# A minibinder for the outer membrane lipoprotein-sorting protein of Aliicoccus persicus

Target sequence: MKLNKLSLTTTVLLLIGLNINTVVSAEADSDMSIETLIEDAKEQIDELNSFYKESKTTLTTDEMTTELIVKEWMKQEDSNTLLRYEIIHDEDDVDIIVGSDDYALSYNENEAVAYEYIRSTNEEEDEASESIVNGYDDTQAVSVIEAALEQYDVTIDGTEEILDRESYHLIFEPKADADLTNTFEMWVDTEFFIILKQHEVGERHEFLLEVTDIETNEEIDDGMFELDIPEDVETITQETGEVS

Starting binder, 94 residues: AFFQFLPDPDDDGDRFLFRFPVPTDDGPEPVDFVVDDDDDDAVATASFDPNSGPGPDQLVNFFILSRLLKKRPVPVTFTFDDDDDDRFFFFFDR

A model of the two together, with the target as the first chain:
């Protein structure tokens, strides 16, 4: 679009006053590039301050079929991301994991031991180095897409509605020189770029992840990110990321 | 989560690759858990930057993978090799 009739002074005022045309709404358009989707997702990351997500994850192989229910809570708290996971693999058998930027604790009441992970205590570095937890949030697609770009051609195959959310349908096709890869599909909502569904079918397996419930930006009590371990359970502590 | 399951082409094949993103200075990069379930002591291995180590997300991915394969996760890590600790090991229990 060319603005050939504008004087220099008028051009500046029109650009400032008509910044409406530069406010790009991220419309669900099959012509959008994956690079634009990544940029939009990164702009929205500050708008997602908390979520709850429940998903069903199914793996089918020649020998077995396994189904898990995974519940995830996330809350941003200043410069720290708080996480809780509940991995329900049997009706009375749940792995619970809580964590933050520098900390994780896991416990299953059917086990005699809990596991604690602590990142290095010499982190006097500023907040630029604590992005590990934010980069690992599997609710948001950006990390998966960016990690996939060397081995996959990622394309947007239109949109569809999942859980009353408009979602991009993404296809991950292995590049010609990729090694040990399969095609897979992912659906990410257009508001917060949360993974709502993922599906991979190979010669001898099928993997399906389906979000069944999701709430965004609702209040979550800080107590949700605590894990009460009985006093008679031994905790094994490991430190990671330490440099001598 | 970035999941990919790759069948082992060998006739013995219970080996899977479980691929997920790990943040680095240059952005997220793929890391594979390699699961070999041919014997009683199944092992999942992944290579991490020694300064980054496994975080909560890698731990969660390990638990999910373990339970999908109907294994009990034993999330004890160790490194070995005198000069370069690029690897972390997680263990399954049958």
């Amino acid at each position: 679009m060319k603005l050939n009739k504008l004087s220099l002074t008028t051009t500046v005022l029109l650009l400032i006053g008509l910044n409406i045309n530069t406010v790009v709404s991220a419309e669900a358009d099959s012509d959008m590039s994956i690079e634009t989707l990544i940029e939009d997702a990164k702009e929205q990351i500050d708008e997602l301050n908390s979520f709850y997500k429940e998903s069903k994850t199914t793996l089918t192989t020649d020998e077995m079929t396994t189904e898990l229910i995974v519940k995830e809570w996330m809350k941003q708290e200043d410069s720290n991301t708080l996480l809780r996971y509940e991995i329900i693999h049997d009706e009375d058998d749940v792995d619970i994991i809580v964590g933050s930027d520098d900390y994780a604790l896991s416990y299953n009441e059917n086990e005699a031991v809990a596991y604690e992970y602590i990142r290095s205590t010499n982190e006097e570095e500023d907040e630029a180095s604590e992005s590990i937890v934010n980069g690992y949030d599997d609710t948001q697609a950006v990390s998966v897409i960016e990690a996939a770009l060397e081995q996959y051609d990622v394309t947007i195959d239109g949109t569809e509605e999942i859980l009353d959310r408009e979602s991009y349908h993404l296809i991950f096709e292995p590049k010609a020189d990729a090694d040990l890869t399969n095609t897979f599909e992912m659906w990410v909502d257009t508001e917060f770029f949360i993974i709502l569904k993922q599906h991979e079918v190979g010669e001898r397996h099928e993997f399906l992840l389906e979000v069944t419930d999701i709430e965004t930006n609702e209040e979550i009590d800080d107590g949700m990110f605590e894990l009460d371990i009985p006093e008679d359970v031994e905790t094994i502590t490991q430190e990671t990321g330490e440099v001598s | 989560a970035f999941f990919q399951f790759l069948p082992d082409p060998d006739d013995d094949g219970d080996r899977f690759l479980f691929r997920f993103p790990v943040p680095t200075d240059d952005g997220p990069e793929p890391v594979d858990f390699v699961v070999d379930d041919d014997d009683d002591d199944a092992v999942a291995t992944a290579s991490f930057d020694p300064n980054s180590g496994p975080g909560p997300d890698q731990l969660v991915n390990f638990f999910i993978l373990s339970r999908l394969l109907k294994k009990r996760p034993v999330p004890v890590t160790f490194t070995f090799d005198d000069d370069d600790d690029d690897r972390f090991f997680f263990f399954f229990d049958r």

All structures and outcomes here are computed from predicted models of the interface, not measured.

## The N-terminal segment and the helix

With F2L/D57E, the binder is predicted to track the starting design, our current lead, closely. Its Phe2 rests against target Val144, Tyr152 and Phe184, whereas leucine only grazes target Gln198. Glu57, on the helix, reaches target Leu83, so a small gain may offset a loss. Neither mutation is kept.

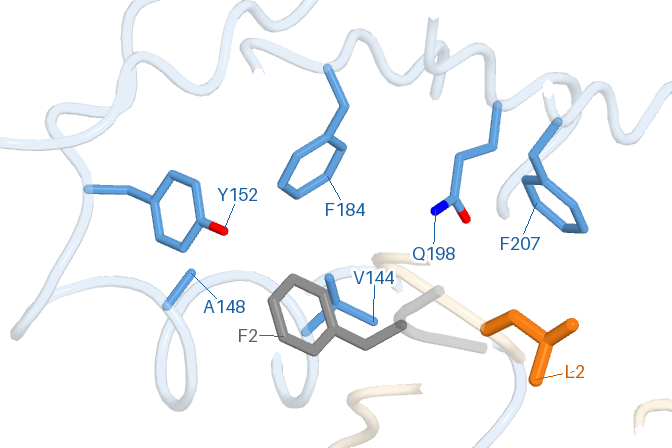
F2L near target Val144, Tyr152 and Phe184, with the old side chain gray, the new one orange and target residues blue. These views use one predicted model apiece and draw its polar contacts as dashes; the text counts only contacts that most of the models share.

Q4H/P30Q/R67K/L68Y is a predicted loss for binding. The binder's His4 gives up glutamine's hydrogen bond to the backbone of target Asn182, and Lys67 trades arginine's bond to target His89 for a salt bridge to Asp93. Tyr68 hydrogen-bonds to target Thr57 but loses the backbone bond to Thr66. The blame cannot be apportioned.

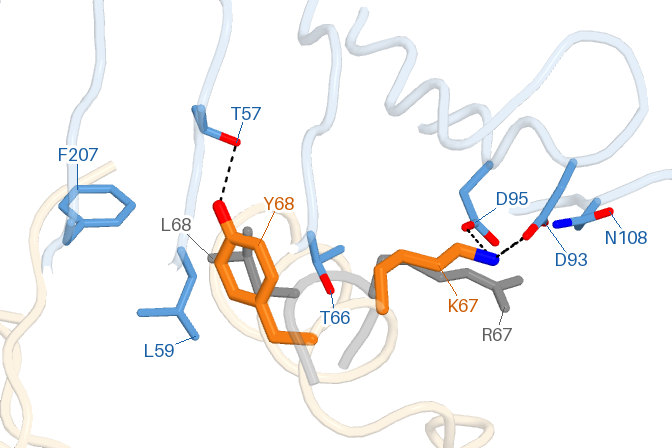
L68Y and R67K with target Thr57, Thr66, Asp93 and Asp95.

The modelled outcome for F2N/F16L/R19I/V60S, against the current lead, is a large loss. The binder can no longer be placed reliably. Its Phe2 and Val60 sat on greasy surfaces, the latter on target Tyr85 and Ile97, where small polar replacements probably fit poorly. Isoleucine also cannot make Arg19's hydrogen bond to target Gln151.

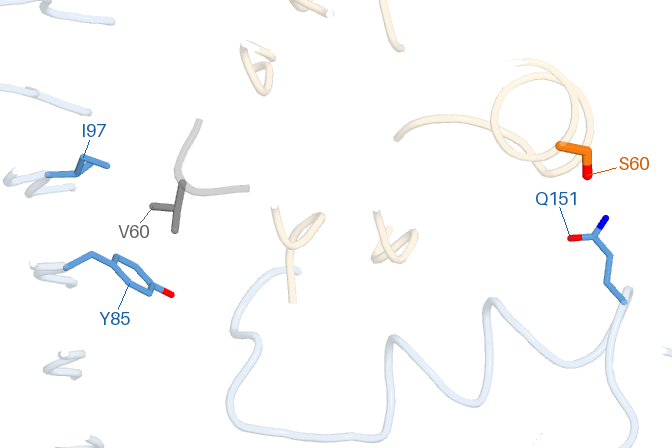
V60S, laid onto the lead's pose, with target Tyr85 and Ile97.

Carrying F5Q/P21T/E29D/R72L, the binder is expected to fall far short of the current lead. The pose moves, and Gln5 bonds to target Asn182 but loses phenylalanine's contact with target Leu59. Thr21 leaves target Ser143 and Val144, and Leu72 cannot replace arginine's salt bridge to target Glu111. Several separate attachments go at once.

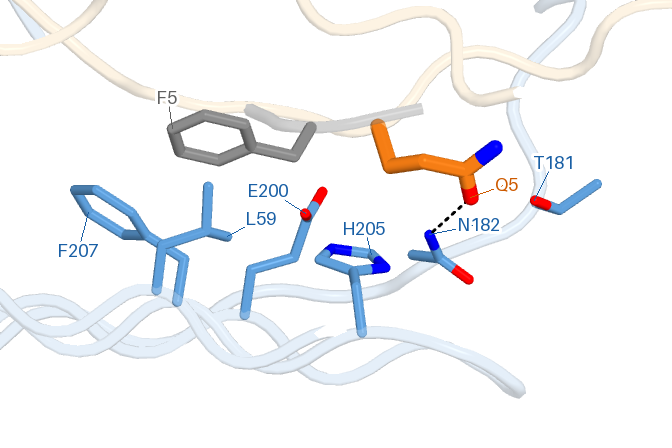
F5Q with target Leu59, Asn182, Glu200 and His205.

## Position 63 on the helix

E29P/F63M costs predicted binding. The binder's Phe63 lies across target Ile87, Asp95, Ile97 and Ser106, and methionine lets go of Ile87, perhaps because a flexible chain covers less than a flat ring. Position 29 had little contact to lose, but proline may disturb its strand. In the shifted pose, the binder's Pro21 and Pro28 both leave target Ser143.

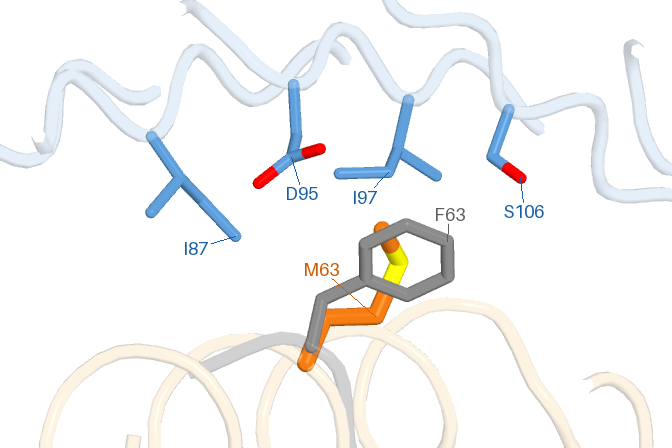
F63M with target Ile87, Asp95, Ile97 and Ser106.

For F2T/L6M/F16E/F63Y, the prediction is a loss relative to the current lead. Tyr63 keeps the ring's contacts and adds a hydrogen bond to target Ser106, so the trouble may lie elsewhere. The pose shifts, Thr2 leaves the hydrophobic patch around target Phe184, and Glu16 loses phenylalanine's contact with target Thr61. An extra hydrogen bond does not guarantee a better design.

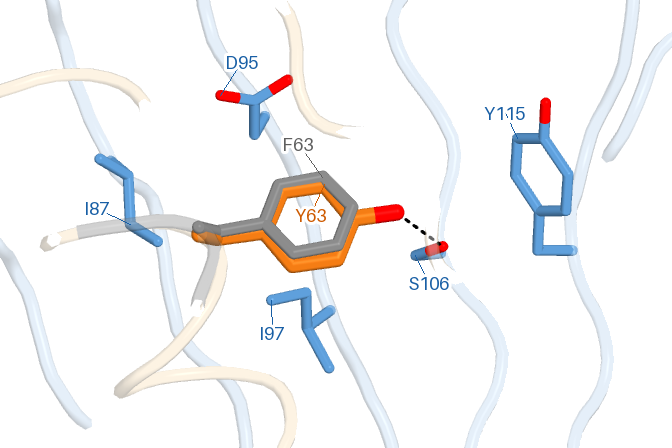
F63Y with target Ile87, Ile97 and Ser106.

## Position 4 and its surroundings

With F3L/Q4K/Q58N/F90Y, the binder should trail the current lead in predicted binding. Leu3 preserves the contacts with target Gln198 and Phe207. Lys4 keeps the bond to target Tyr152 and exchanges Asn182 for a salt bridge to Glu200, while binder positions 58 and 90 have no steady contact. These contacts do not readily explain the loss.

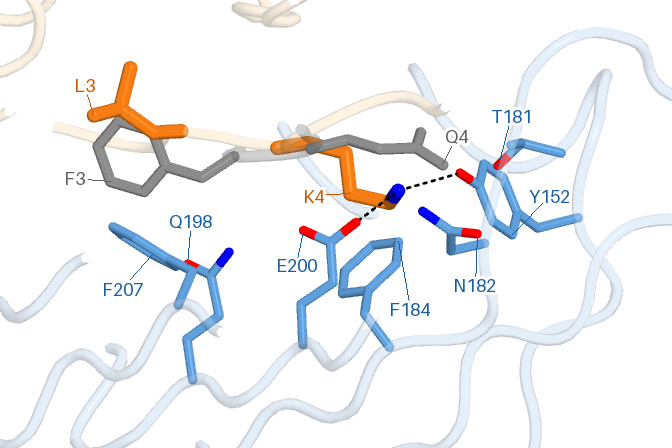
Q4K and F3L with target Tyr152, Asn182, Glu200 and Phe207.

Q4V/P23E is computed to be binding-neutral. Val4 abandons glutamine's hydrogen bonds and settles on target Phe207, while the binder's Phe3 moves to target Val144 and Ala148. That repacking may pay for Glu23, which loses target Ile132 and Tyr136 and sits near the like-charged Asp137. The lead is unchanged.

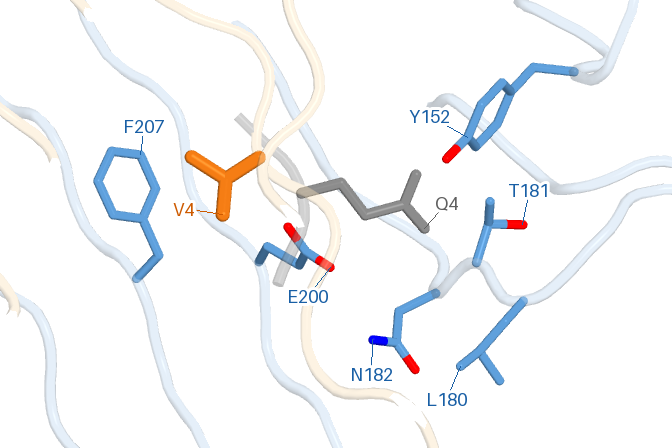
Q4V with target Tyr152, Asn182, Glu200 and Phe207.

Against the current lead, Q4A/L68D comes out as a large predicted loss. No dependable pose remains. The binder's Leu68 had nestled against target Thr57, Leu59, Thr66 and Leu68, and burying a carboxylate there would be costly. Since valine was tolerated at position 4, the aspartate is the likelier cause, though it is not isolated.

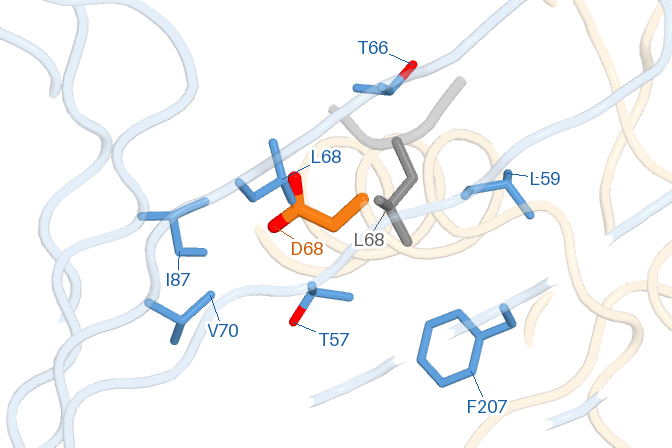
L68D, laid onto the lead's pose, with target Thr57, Leu59, Thr66 and Leu68.

## The first strand and the approach to the helix

With P7V/N51G, the binder is predicted to outbind the current lead. Its Pro7 only brushed target Asn182, whereas valine, a good strand residue, lies against target His205. Gly51 has no steady contact, though it may free its loop. The pose adjusts, with the binder's Phe2 on target Phe207 and Phe3 on target Val144. Both mutations go forward, sharing the credit, and this design becomes the current lead.

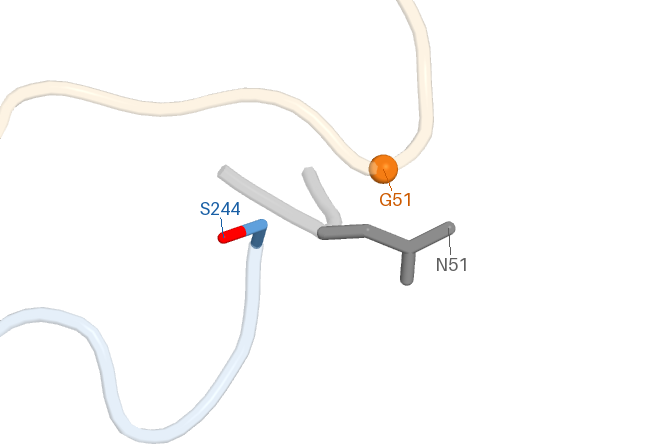
N51G near target Ser244, with the old binder laid onto the new pose.

F5K/G55R/L59I/V60T is a loss for modelled binding. The binder's Phe5 covered target Leu59, His205 and Phe207; of these, lysine keeps only His205, and it approaches target Arg204. Arg55 likewise lands near target Arg119, so charge repulsion is a plausible cause. On the helix, Ile59 still touches target Tyr117, Thr60 swaps target Ile97 for Ile87, and the overall pose moves.

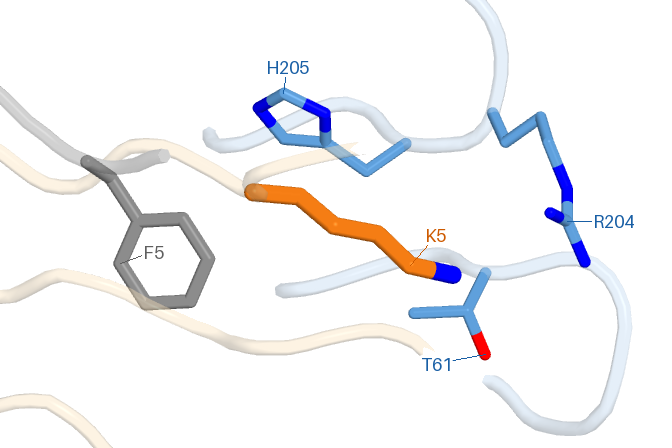
F5K with target Arg204 and His205, the old binder laid onto the new pose.

The predicted result of D8L/R19A/P56R/L68T is a large loss against the current lead. The model finds no convincing arrangement. Alanine removes Arg19's salt bridge to target Asp179, arginine brings bulk and charge where Pro56 met target Ala104, and threonine puts a shorter, polar group into the hydrophobic seat of the binder's Leu68. Any of these could contribute.

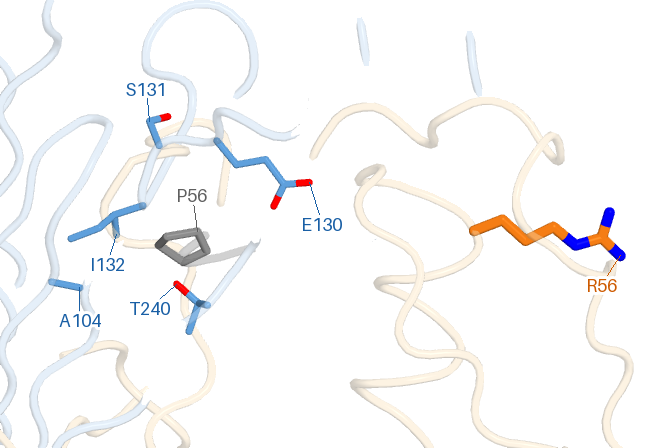
P56R, laid onto the lead's pose, near target Ala104, Glu130 and Ile132.

With F2L/L6S/P56V/D57E, expected binding stays level with the current lead. Leu2 reproduces phenylalanine's contacts with target Gln198 and Phe207, so a ring seems dispensable there. Ser6 loosens its hold on target Leu180 and His205, Val56 finds target Leu83 and Gly99, and Glu57 makes only glancing contact. None is retained.

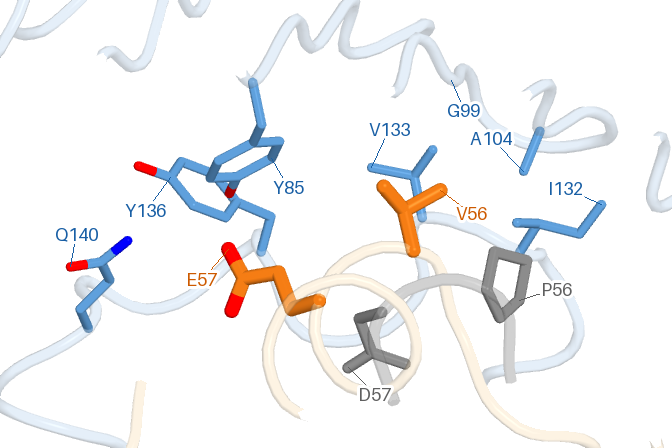
P56V and D57E with target Gly99, Ala104, Tyr136 and Gln140.

V7N/P50Q/P56A/P75M makes no real difference to predicted binding. In a shifted pose, Asn7 trades target His205 for hydrogen bonds to Asn182 and the backbones of Leu180 and Glu203. Met75 loses proline's hold on target Tyr115 and Tyr117, and Ala56 hardly reaches the target. Gains and losses may cancel, and the lead stands.

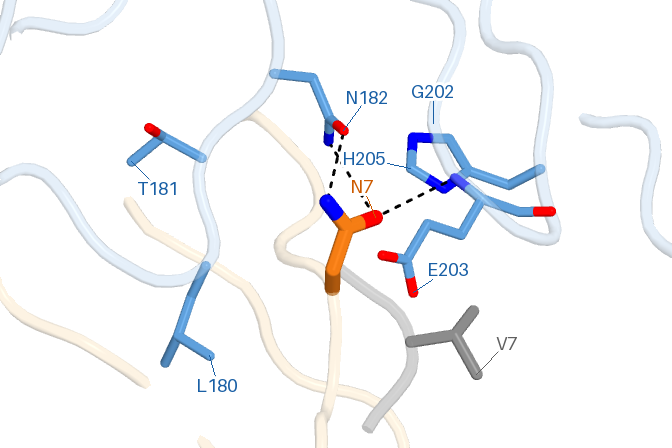
V7N with target Leu180, Asn182 and Glu203, the old binder laid onto the new pose.

## The N-terminal register and the helix face

Compared with the current lead, F3A/Q4P/D57E/L59F is a predicted gain. The binder's Leu59 touched only target Tyr117; phenylalanine spans Ile97, Ala104, Ser106, Tyr115 and Tyr117, apparently filling spare room. The N-terminus also slides along the target. Ala3 meets target Gln140, Pro4 takes the backbone bond to target Gln198 and lies on Phe207, and the binder's Phe5 inherits Phe3's place by target Val144.

Glu57 barely engages and has appeared in neutral designs, so it probably matters least, although no mutation is isolated. All four go forward into the new lead.

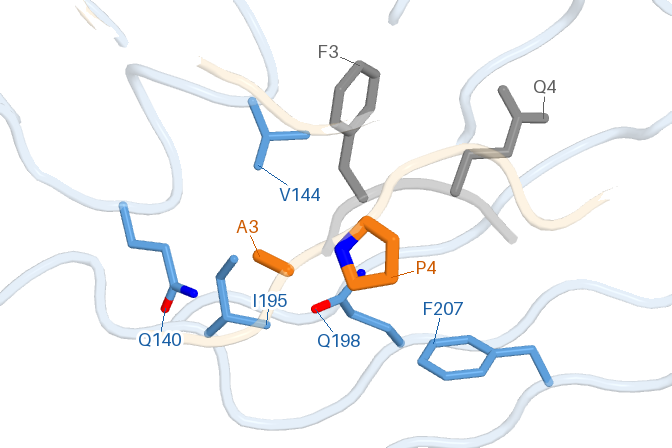
Q4P and F3A with target Gln140, Gln198 and Phe207, the old binder laid onto the new pose.

With L6G/F90R, the binder is predicted to underperform the current lead. Position 6 only skims the target either way, and Arg90 gains a backbone bond to target Gln238, so the direct contacts explain little. Glycine may loosen the first strand. Elsewhere, the binder's Arg72 loses its salt bridge to target Glu111, and Val74 leaves target Tyr115.

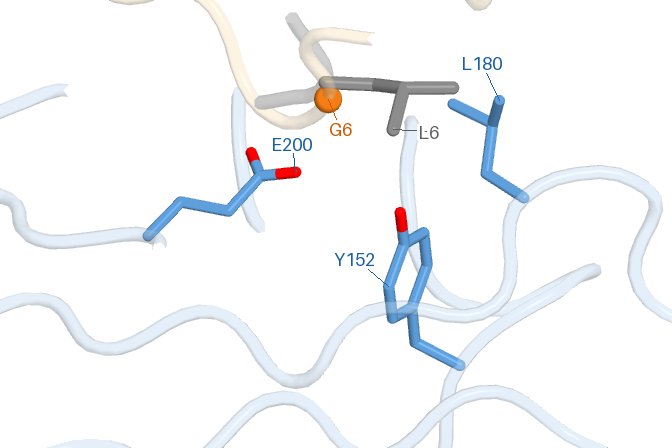
L6G with target Tyr152, Leu180 and Glu200.

A3D/E29I/F59E/R67S is a large loss for computed binding. The complex has no trustworthy pose. Glu59 would put a charge on the largely hydrophobic surface that phenylalanine covered. Ser67 is uncharged and probably too short to replace arginine's links to target His89, Asp95 and Glu111. Both are plausible causes.

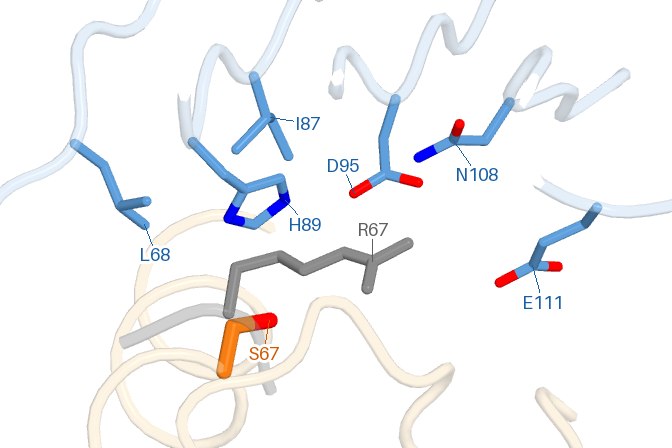
R67S with target His89, Asp95 and Glu111.

## What the target wants

The best design combines F3A/Q4P/P7V/N51G/D57E/L59F. It has a confidently modelled interface and is predicted to bind far better than the start.

Its sequence: AFAPFLVDPDDDGDRFLFRFPVPTDDGPEPVDFVVDDDDDDAVATASFDPGSGPGPEQFVNFFILSRLLKKRPVPVTFTFDDDDDDRFFFFFDR

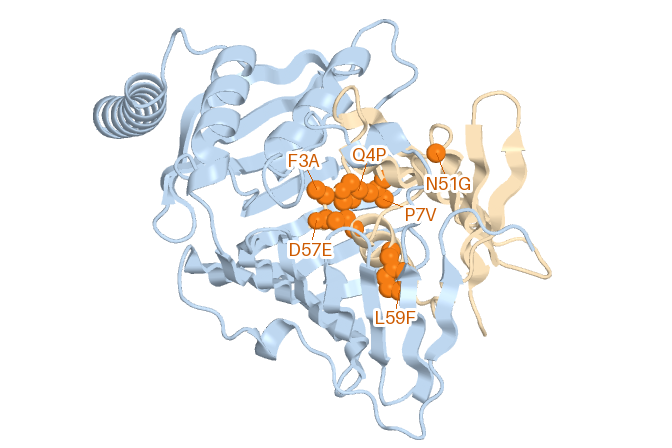
The whole final complex, with the target pale blue, the binder pale orange and side chains that differ from the start as orange spheres.

The predictions favor a hydrophobic helix face on the target's sheet, though every mutation was tested in company. That means binder Phe59 by target Tyr115 and Tyr117, Val60 and Phe63 over target Ile97, Ile64 against target Val70 and Ile87, and Leu68 by target Leu59 and Leu68. Binder Arg67 and Arg72 complement the nearby acidic residues, target Asp95 and Glu111.

At the N-terminus, the models favor backbone hydrogen bonds to target Gln198, Glu200 and His205, supported by nonpolar side chains. Binder Phe2, Pro4 and Val7 gather around target Phe207, while Phe5 occupies the patch formed by target Val144, Tyr152 and Phe184. Leucine at position 2, asparagine at 7, and valine or alanine at 56 were tolerated in earlier poses.

The predictions argue against polar or charged replacements at binder positions 2, 5, 59, 60 and 68, against removing the arginines at 19, 67 and 72, and against adding positive charge beside target Arg119 or Arg204.